# Mutating a nanobody against an Alcanivorax chromosome segregation ATPase

The target, a chromosome segregation ATPase from Alcanivorax: MGHRLLAAAALMMLTTASAWAENEGVPTVKTPDPDRVEAQMEDTIDDIKSYSVEQKNQAMQTARHALDDLDQQITYLQSDIDSKWQDLSQQTRLKKQKALAALKDQQQALEQRYQALQDAGADNWEAAKVQFEQSWQAAKRGWEKLTAPASADDNPS

The starting nanobody, numbered sequentially along the chain: QVQLQESGGGLVQPGGSLRLSCAASGFTVGKYTMSWVRQAPGEGREWVSGIRPFSGWTDYADSVKGRFTIARDNVKNTLYLLMDSLKSDDTAVYYCAKSDQYFITEFLEEFTSWGQGTQVTVSS

The predicted pose of the binder on its target:
């Protein structure tokens, strides 16, 4: 039990530890639309592939915003999963924990590819874009795995 | 510095059409994710449509798909909502909103700037 109920306690502590301002009670849990996120991840590759090295500043702005937005969607999804944690079977909890950890590792790899893309010049710009694209596609597949319906452990209502 | 001004609302019969405009200043509309959000009488605000920067990828709430079209004109720095086949349920104040996010979002707290709105009334 590597992630006992500490994840639920950490969620509640998040509201208290980060809020030295007014406490309005339990935050509203946002549930991402998995298909809208996935479609936008797919389209992001087309945007970034279109930039030449002469357009590097635009490419870096697009990539930075896409990475920040993905991070926010992962945060929302984690909070959504945490809010439902007690209703999940133990098998589903383990699958979600593993898939989320893998997605966060892919997110870290993406940050490294972002830095490599920012450091790239004309002689390696296209290779750096391919590396970023490959990491982005891996993160997209990680998102698909984490959000996949149709598990025997997902009880449709 | 960032300002959004909606216009083009009015009274229209069911099945009619309107074009809303949102004139932007203080930023370039084509470089940010822009959305239309509406508020029906006595209701909360509801995301309607959004358009991403650069490529112009668009999305719509299910309630308006196939009837509404979001567009922008980067020369005039203006966002549009083309509304066709209007229904009484479309009666609302329509707001233009700017997000710093790249992804289109329906979560209203992610919008950083709002216009003052334009009234659309669909009534026989």

Nothing was measured at the bench; every structure and every effect on binding here was predicted by a model.

## Phe54Ile

Phe54Ile, in the nanobody's CDR2, appeared to leave predicted affinity higher. Phenylalanine had only grazed target Gln61 and Thr62, and isoleucine likewise brushed Tyr51 and Thr62. The benefit may have come from its neighbours: binder Arg52 settled against target Gln40, and binder Ser55 moved its hydrogen bond from target Asp47 to Asp43. This mutant became the template for further mutations.

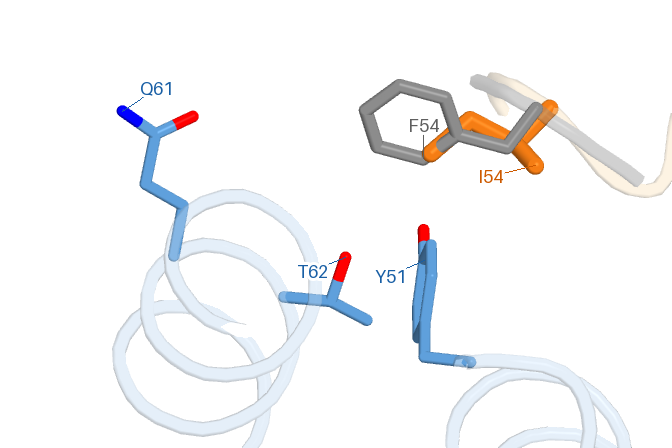
Phe54Ile, with the old side chain in gray, the new one in orange, and target Tyr51, Gln61 and Thr62 in blue. The close-ups each come from a single predicted structure, whose polar contacts are dashed; some don't hold up in repeat predictions, and the text doesn't count them.

## Tyr102Phe/Ile104Arg

With Tyr102Phe/Ile104Arg in CDR3, predicted binding headed steeply downward. The template's Tyr102 had hydrogen-bonded to target Asp47, and its Ile104 backbone to target Gln40. The mutant could not be placed reliably, so its contacts could not show which mutation was responsible.

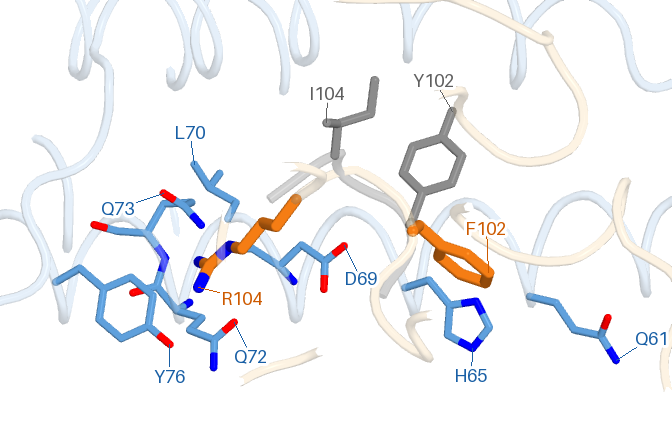
Tyr102Phe/Ile104Arg laid onto the template's pose, near target His65, Asp69 and Gln73.

## Glu106Leu/Phe107Arg

The call for Glu106Leu/Phe107Arg in CDR3: modelled binding was down. Leucine replaced a salt bridge to target Arg36 with simple packing, while arginine lost the ring's close fit against target Lys30 and Tyr76. The nanobody also shifted, loosening its Arg52 from target Gln40. Either mutation could have contributed.

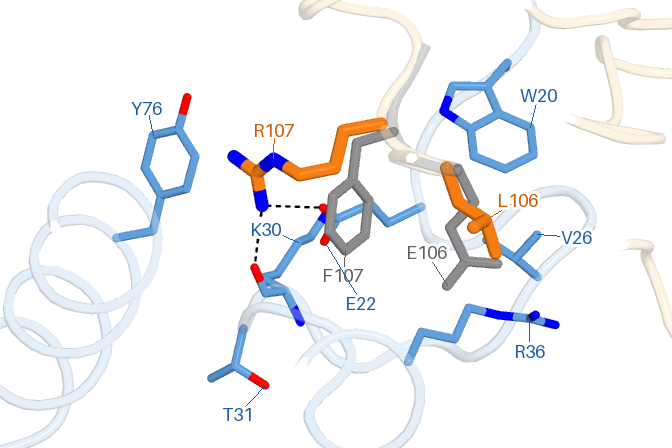
Glu106Leu/Phe107Arg near target Lys30, Arg36 and Tyr76, with the template laid onto the new pose.

## Arg52Ala/Phe103Lys

Arg52Ala/Phe103Lys left computed affinity far lower, with no dependable binding pose. In the template, Arg52 formed salt bridges with target Asp43 and Asp47, and Phe103 lay against target Gln40, Asp69 and Gln73. Removing both a complementary charge and a broad ring probably left too little to hold the loops on the target.

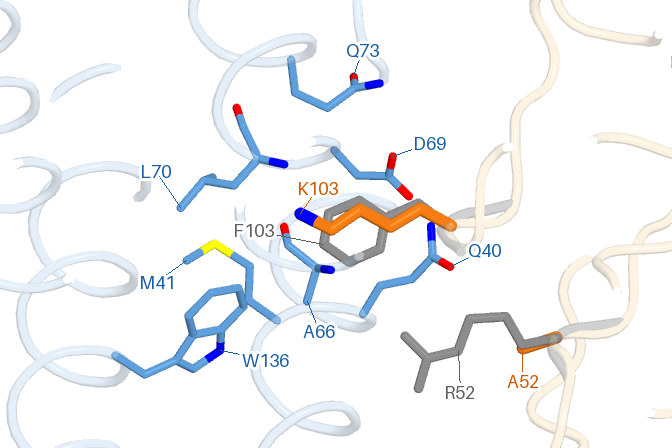
Arg52Ala/Phe103Lys laid onto the template's pose, near target Gln40, Asp69 and Gln73.

## Phe103Val

For Phe103Val, the predicted direction of binding was sharply downward. No convincing complex emerged, even with binder Arg52 intact. Valine is hydrophobic but short and branched, and presumably could not span target Gln40, Asp69 and Gln73 as the ring had.

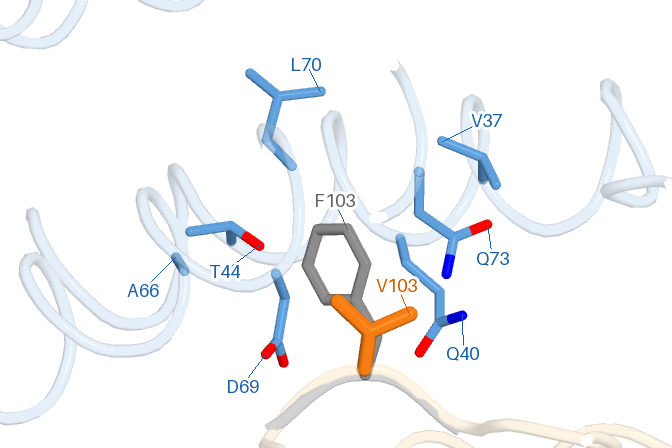
Phe103Val laid onto the template's pose, among target Gln40, Asp69, Leu70 and Gln73.

## Tyr102Phe/Glu106Ser

The verdict on Tyr102Phe/Glu106Ser was that predicted binding fell. Without its hydroxyl, binder residue 102 lost the hydrogen bond to target Asp47, though it stayed against His65 and Ala66. The short, neutral serine hardly reached target Arg36, where glutamate had made a salt bridge. This mutant alone could not separate those losses.

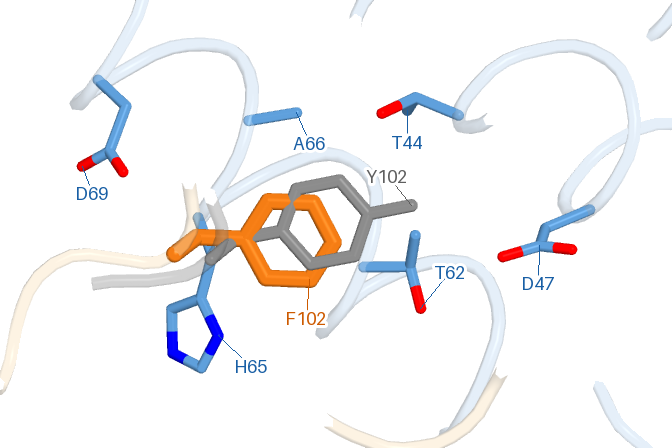
Tyr102Phe from the double mutant, with target Asp47, His65, Ala66 and Asp69.

## Tyr102Phe

On its own, Tyr102Phe seemed to leave modelled affinity higher, and it joined the template. The ring still rested on target His65, and its backbone still bonded to Asp69. Although the bond to target Asp47 disappeared, binder Phe103 now reached target Met41 and binder Phe107 reached target Pro32, which may have more than compensated. By inference, Ile104Arg and Glu106Ser were the liabilities in the earlier pairs.

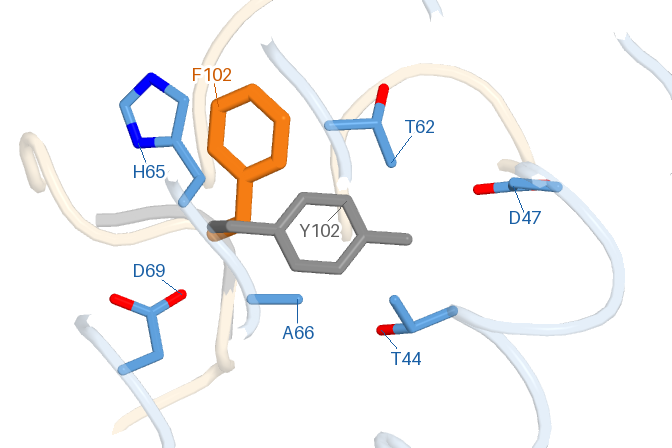
Tyr102Phe alone, with target Asp47, Thr62, His65 and Asp69.

## Ile104His

Ile104His sent predicted binding far downward, and no trustworthy pose remained. Isoleucine had leaned on target Gln40 while hydrogen-bonding to it through the backbone. Like arginine, the more polar histidine may have been a poor substitute for an aliphatic side chain here.

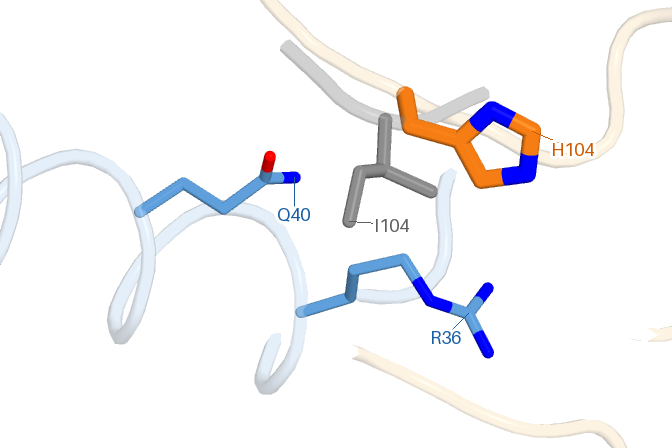
Ile104His laid onto the template's pose, beside target Arg36 and Gln40.

## Ser55Asp

The call for Ser55Asp in CDR2: computed binding was down a long way. Serine had hydrogen-bonded to target Asp43, whereas aspartate put a negative charge close to both Asp43 and Asp47. Repulsion was a likely cause, along with the lost bond.

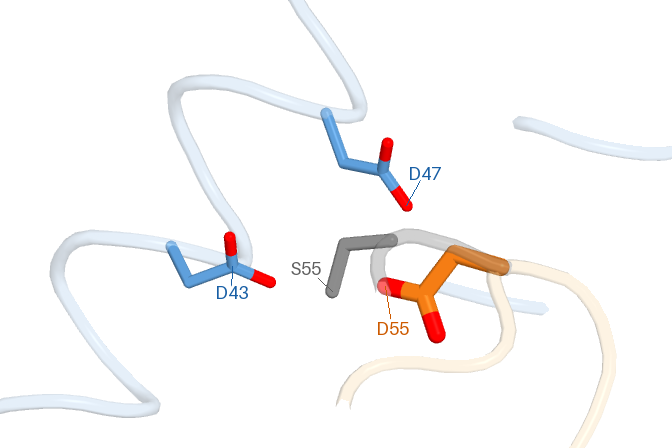
Ser55Asp beside target Asp43 and Asp47.

## Phe103Thr

Phe103Thr left expected affinity much lower. Threonine kept the backbone bond to target Asp69 and added a side-chain bond to it, but gave up packing against target Gln40 and Met41. As with valine, the ring's reach seemed to be what was missing.

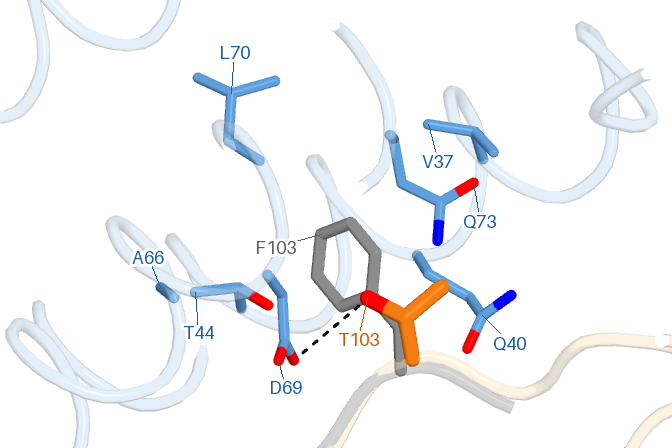
Phe103Thr among target Gln40, Asp69, Leu70 and Gln73.

## Ser55Gly

With Ser55Gly, modelled binding moved strongly downward. Glycine made no lasting contact in place of the bond to target Asp43, and binder Arg52 lost its hydrogen bond to target Gln40. Since no charge was introduced this time, serine's hydroxyl itself probably mattered, though extra loop flexibility may also have hurt.

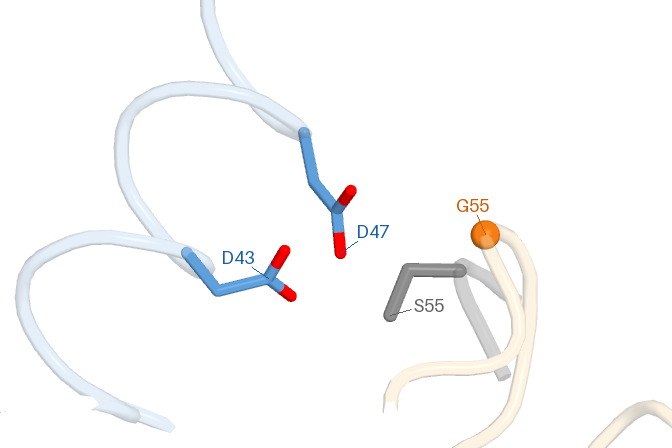
Ser55Gly beside target Asp43 and Asp47.

## Ile104Leu/Glu110Thr

For Ile104Leu/Glu110Thr in CDR3, the prediction was that binding went up. Leucine retained the backbone bond to target Gln40 but no longer packed against it. Threonine gave up glutamate's hydrogen bond to target Tyr76, and in a shifted pose binder Glu109 took over that role. The rearrangement may have helped, but neither mutation could be credited alone. Both entered the template.

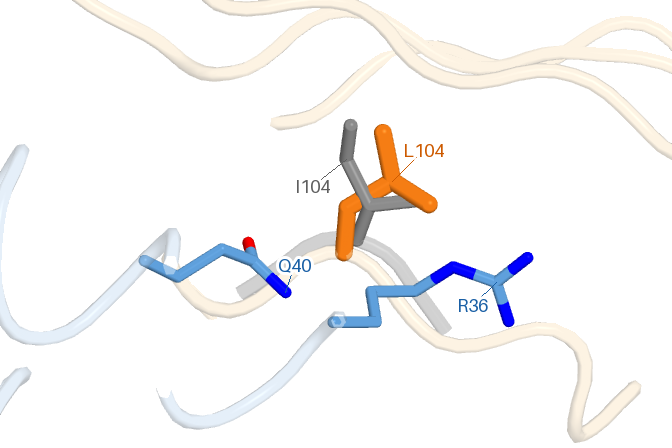
Ile104Leu beside target Arg36 and Gln40, with the previous template laid onto the new pose.

## Ile54Phe/Phe107Asn

Ile54Phe/Phe107Asn appeared to leave predicted affinity far lower. The binder's Phe107 had covered target Lys30, Thr31, Pro32 and Tyr76, a patch that asparagine only skimmed. The pose moved, and the restored Phe54 pressed against target Gln61, Thr62 and His65. Losing the ring at 107 was a plausible cost, but this mutant also undid an earlier favorable mutation.

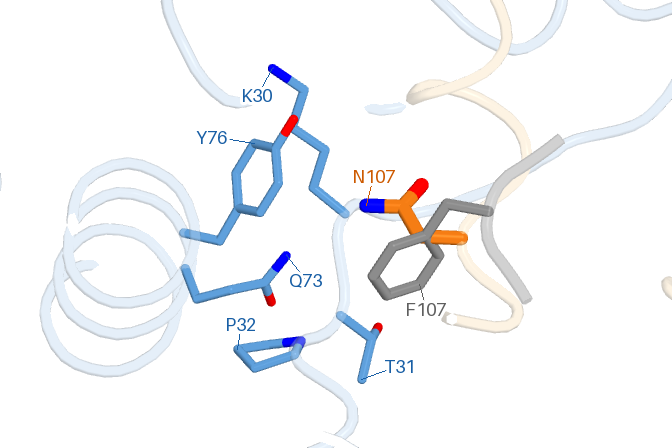
Phe107Asn with target Lys30, Thr31, Pro32 and Tyr76.

## Gln101Lys

Gln101Lys, in CDR3, pointed computed binding downward. Both side chains lay against target Asp69, and lysine formed no salt bridge despite the opposite charge. The contacts did not explain the decline.

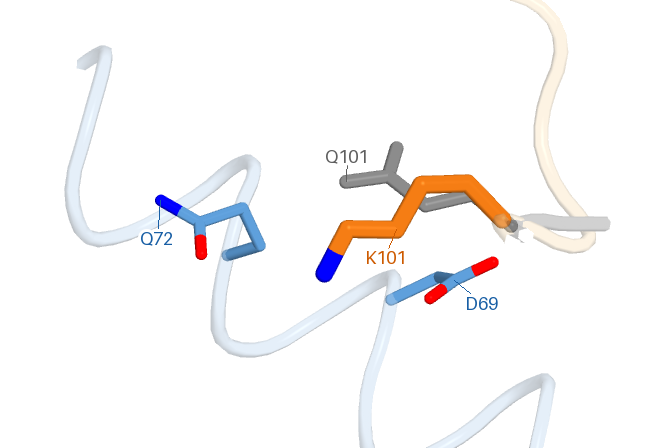
Gln101Lys beside target Asp69 and Gln72.

## Arg52Tyr/Phe103Tyr

The verdict on Arg52Tyr/Phe103Tyr was a large fall in predicted binding, without a credible pose. Tyrosine could not reproduce arginine's salt bridge to target Asp43, and an added hydroxyl at binder position 103 may have fitted poorly near target Met41. Their separate effects remained unknown.

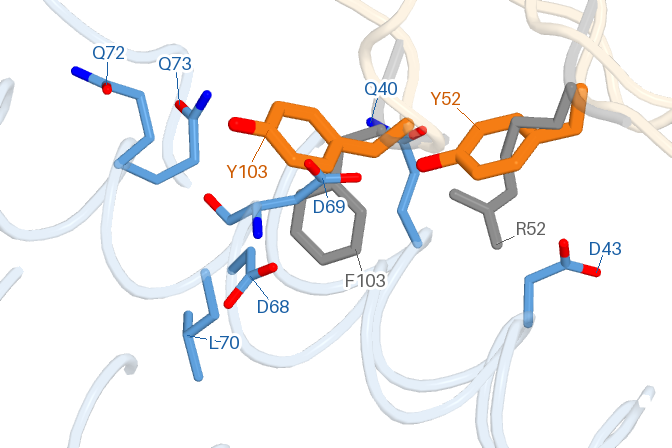
Arg52Tyr/Phe103Tyr laid onto the template's pose, near target Gln40, Asp43, Asp69 and Gln73.

## Leu104Ile/Phe107Arg

Leu104Ile/Phe107Arg left modelled affinity much lower. Isoleucine preserved the backbone bond to target Gln40, but arginine held on to just target Tyr76, leaving Lys30, Thr31 and Pro32 behind. As the pose shifted, binder Glu109 lost its links to target Lys30 and Tyr76. Isoleucine had served in earlier templates, making a positive charge in place of the ring the likelier culprit.

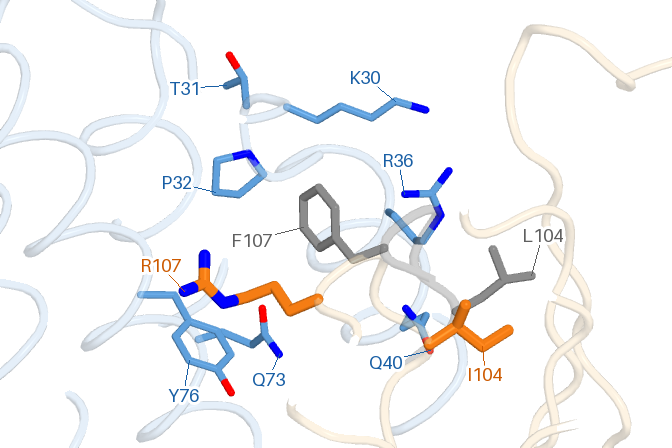
Leu104Ile/Phe107Arg with target Lys30, Pro32, Arg36, Gln40 and Tyr76.

## Asp59Gln/Phe102Leu

For Asp59Gln/Phe102Leu, the predicted direction of binding was steeply downward. Glutamine in CDR2 still touched target Arg36 but lacked aspartate's salt bridge, and binder Trp57 slipped off that arginine as the pose changed. Leucine remained packed against target His65 and also reached Thr44 and Ala66. That suggested the lost charge mattered, although neither mutation was tested alone.

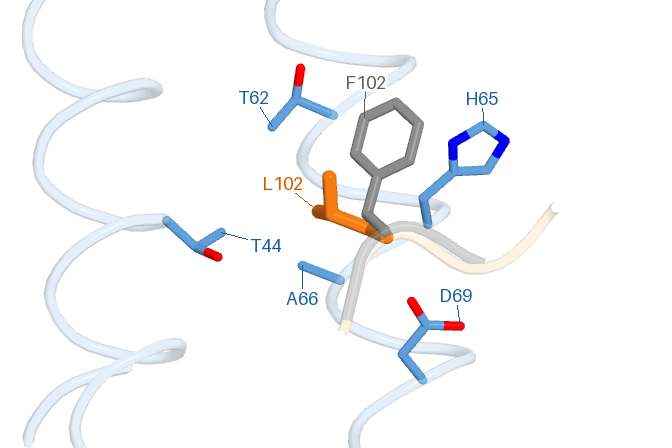
Phe102Leu among target Thr44, His65, Ala66 and Asp69.

## What the target wants from a binder

The best design carried Phe54Ile/Tyr102Phe/Ile104Leu/Glu110Thr and was predicted to bind far better than the starting nanobody.

Its sequence: QVQLQESGGGLVQPGGSLRLSCAASGFTVGKYTMSWVRQAPGEGREWVSGIRPISGWTDYADSVKGRFTIARDNVKNTLYLLMDSLKSDDTAVYYCAKSDQFFLTEFLETFTSWGQGTQVTVSS

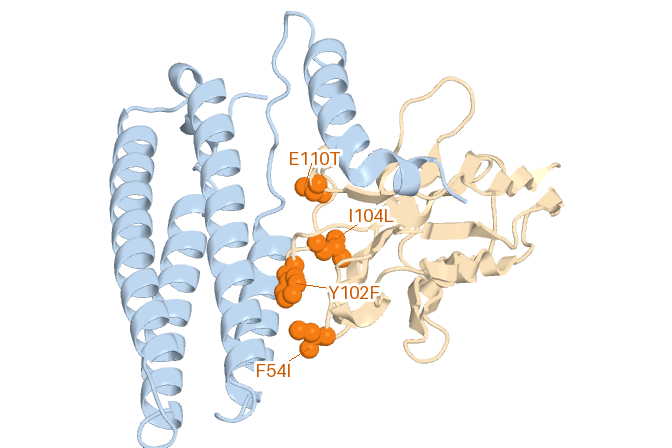
The final complex, with the target in pale blue, the binder in pale orange, and side chains that differ from the start as orange spheres.

The predictions favored phenylalanines in CDR3. The clearest case was Phe103, lying across target Gln40, Met41, Asp69 and Gln73, where valine and threonine were both very costly. At 102, against target His65, phenylalanine beat tyrosine. Binder Phe107 bridged the target's Lys30 to Pro32 loop and Tyr76, and every mutant replacing it fared worse, though each carried another mutation. Binder position 104, whose backbone bonded to target Gln40, suited leucine or isoleucine.

The favored polar residues complemented the target's charges. Target Asp43 was met by binder Arg52 and the small hydroxyl of Ser55, with isoleucine preferred over phenylalanine next door at 54. Target Arg36 paired with binder Asp59 and Glu106 and rested against binder Trp47 and Trp57, while target Lys30 paired with binder Glu109. Among these polar partners, only Ser55 was mutated alone, so its role was the best supported.

The predictions argued against shrinking the ring at 103, putting aspartate or glycine at 55, and removing the acids that face target Arg36. They also discouraged lysine at 101, histidine or arginine at 104, and probably arginine at 107, even though the target offered acidic residues at this site.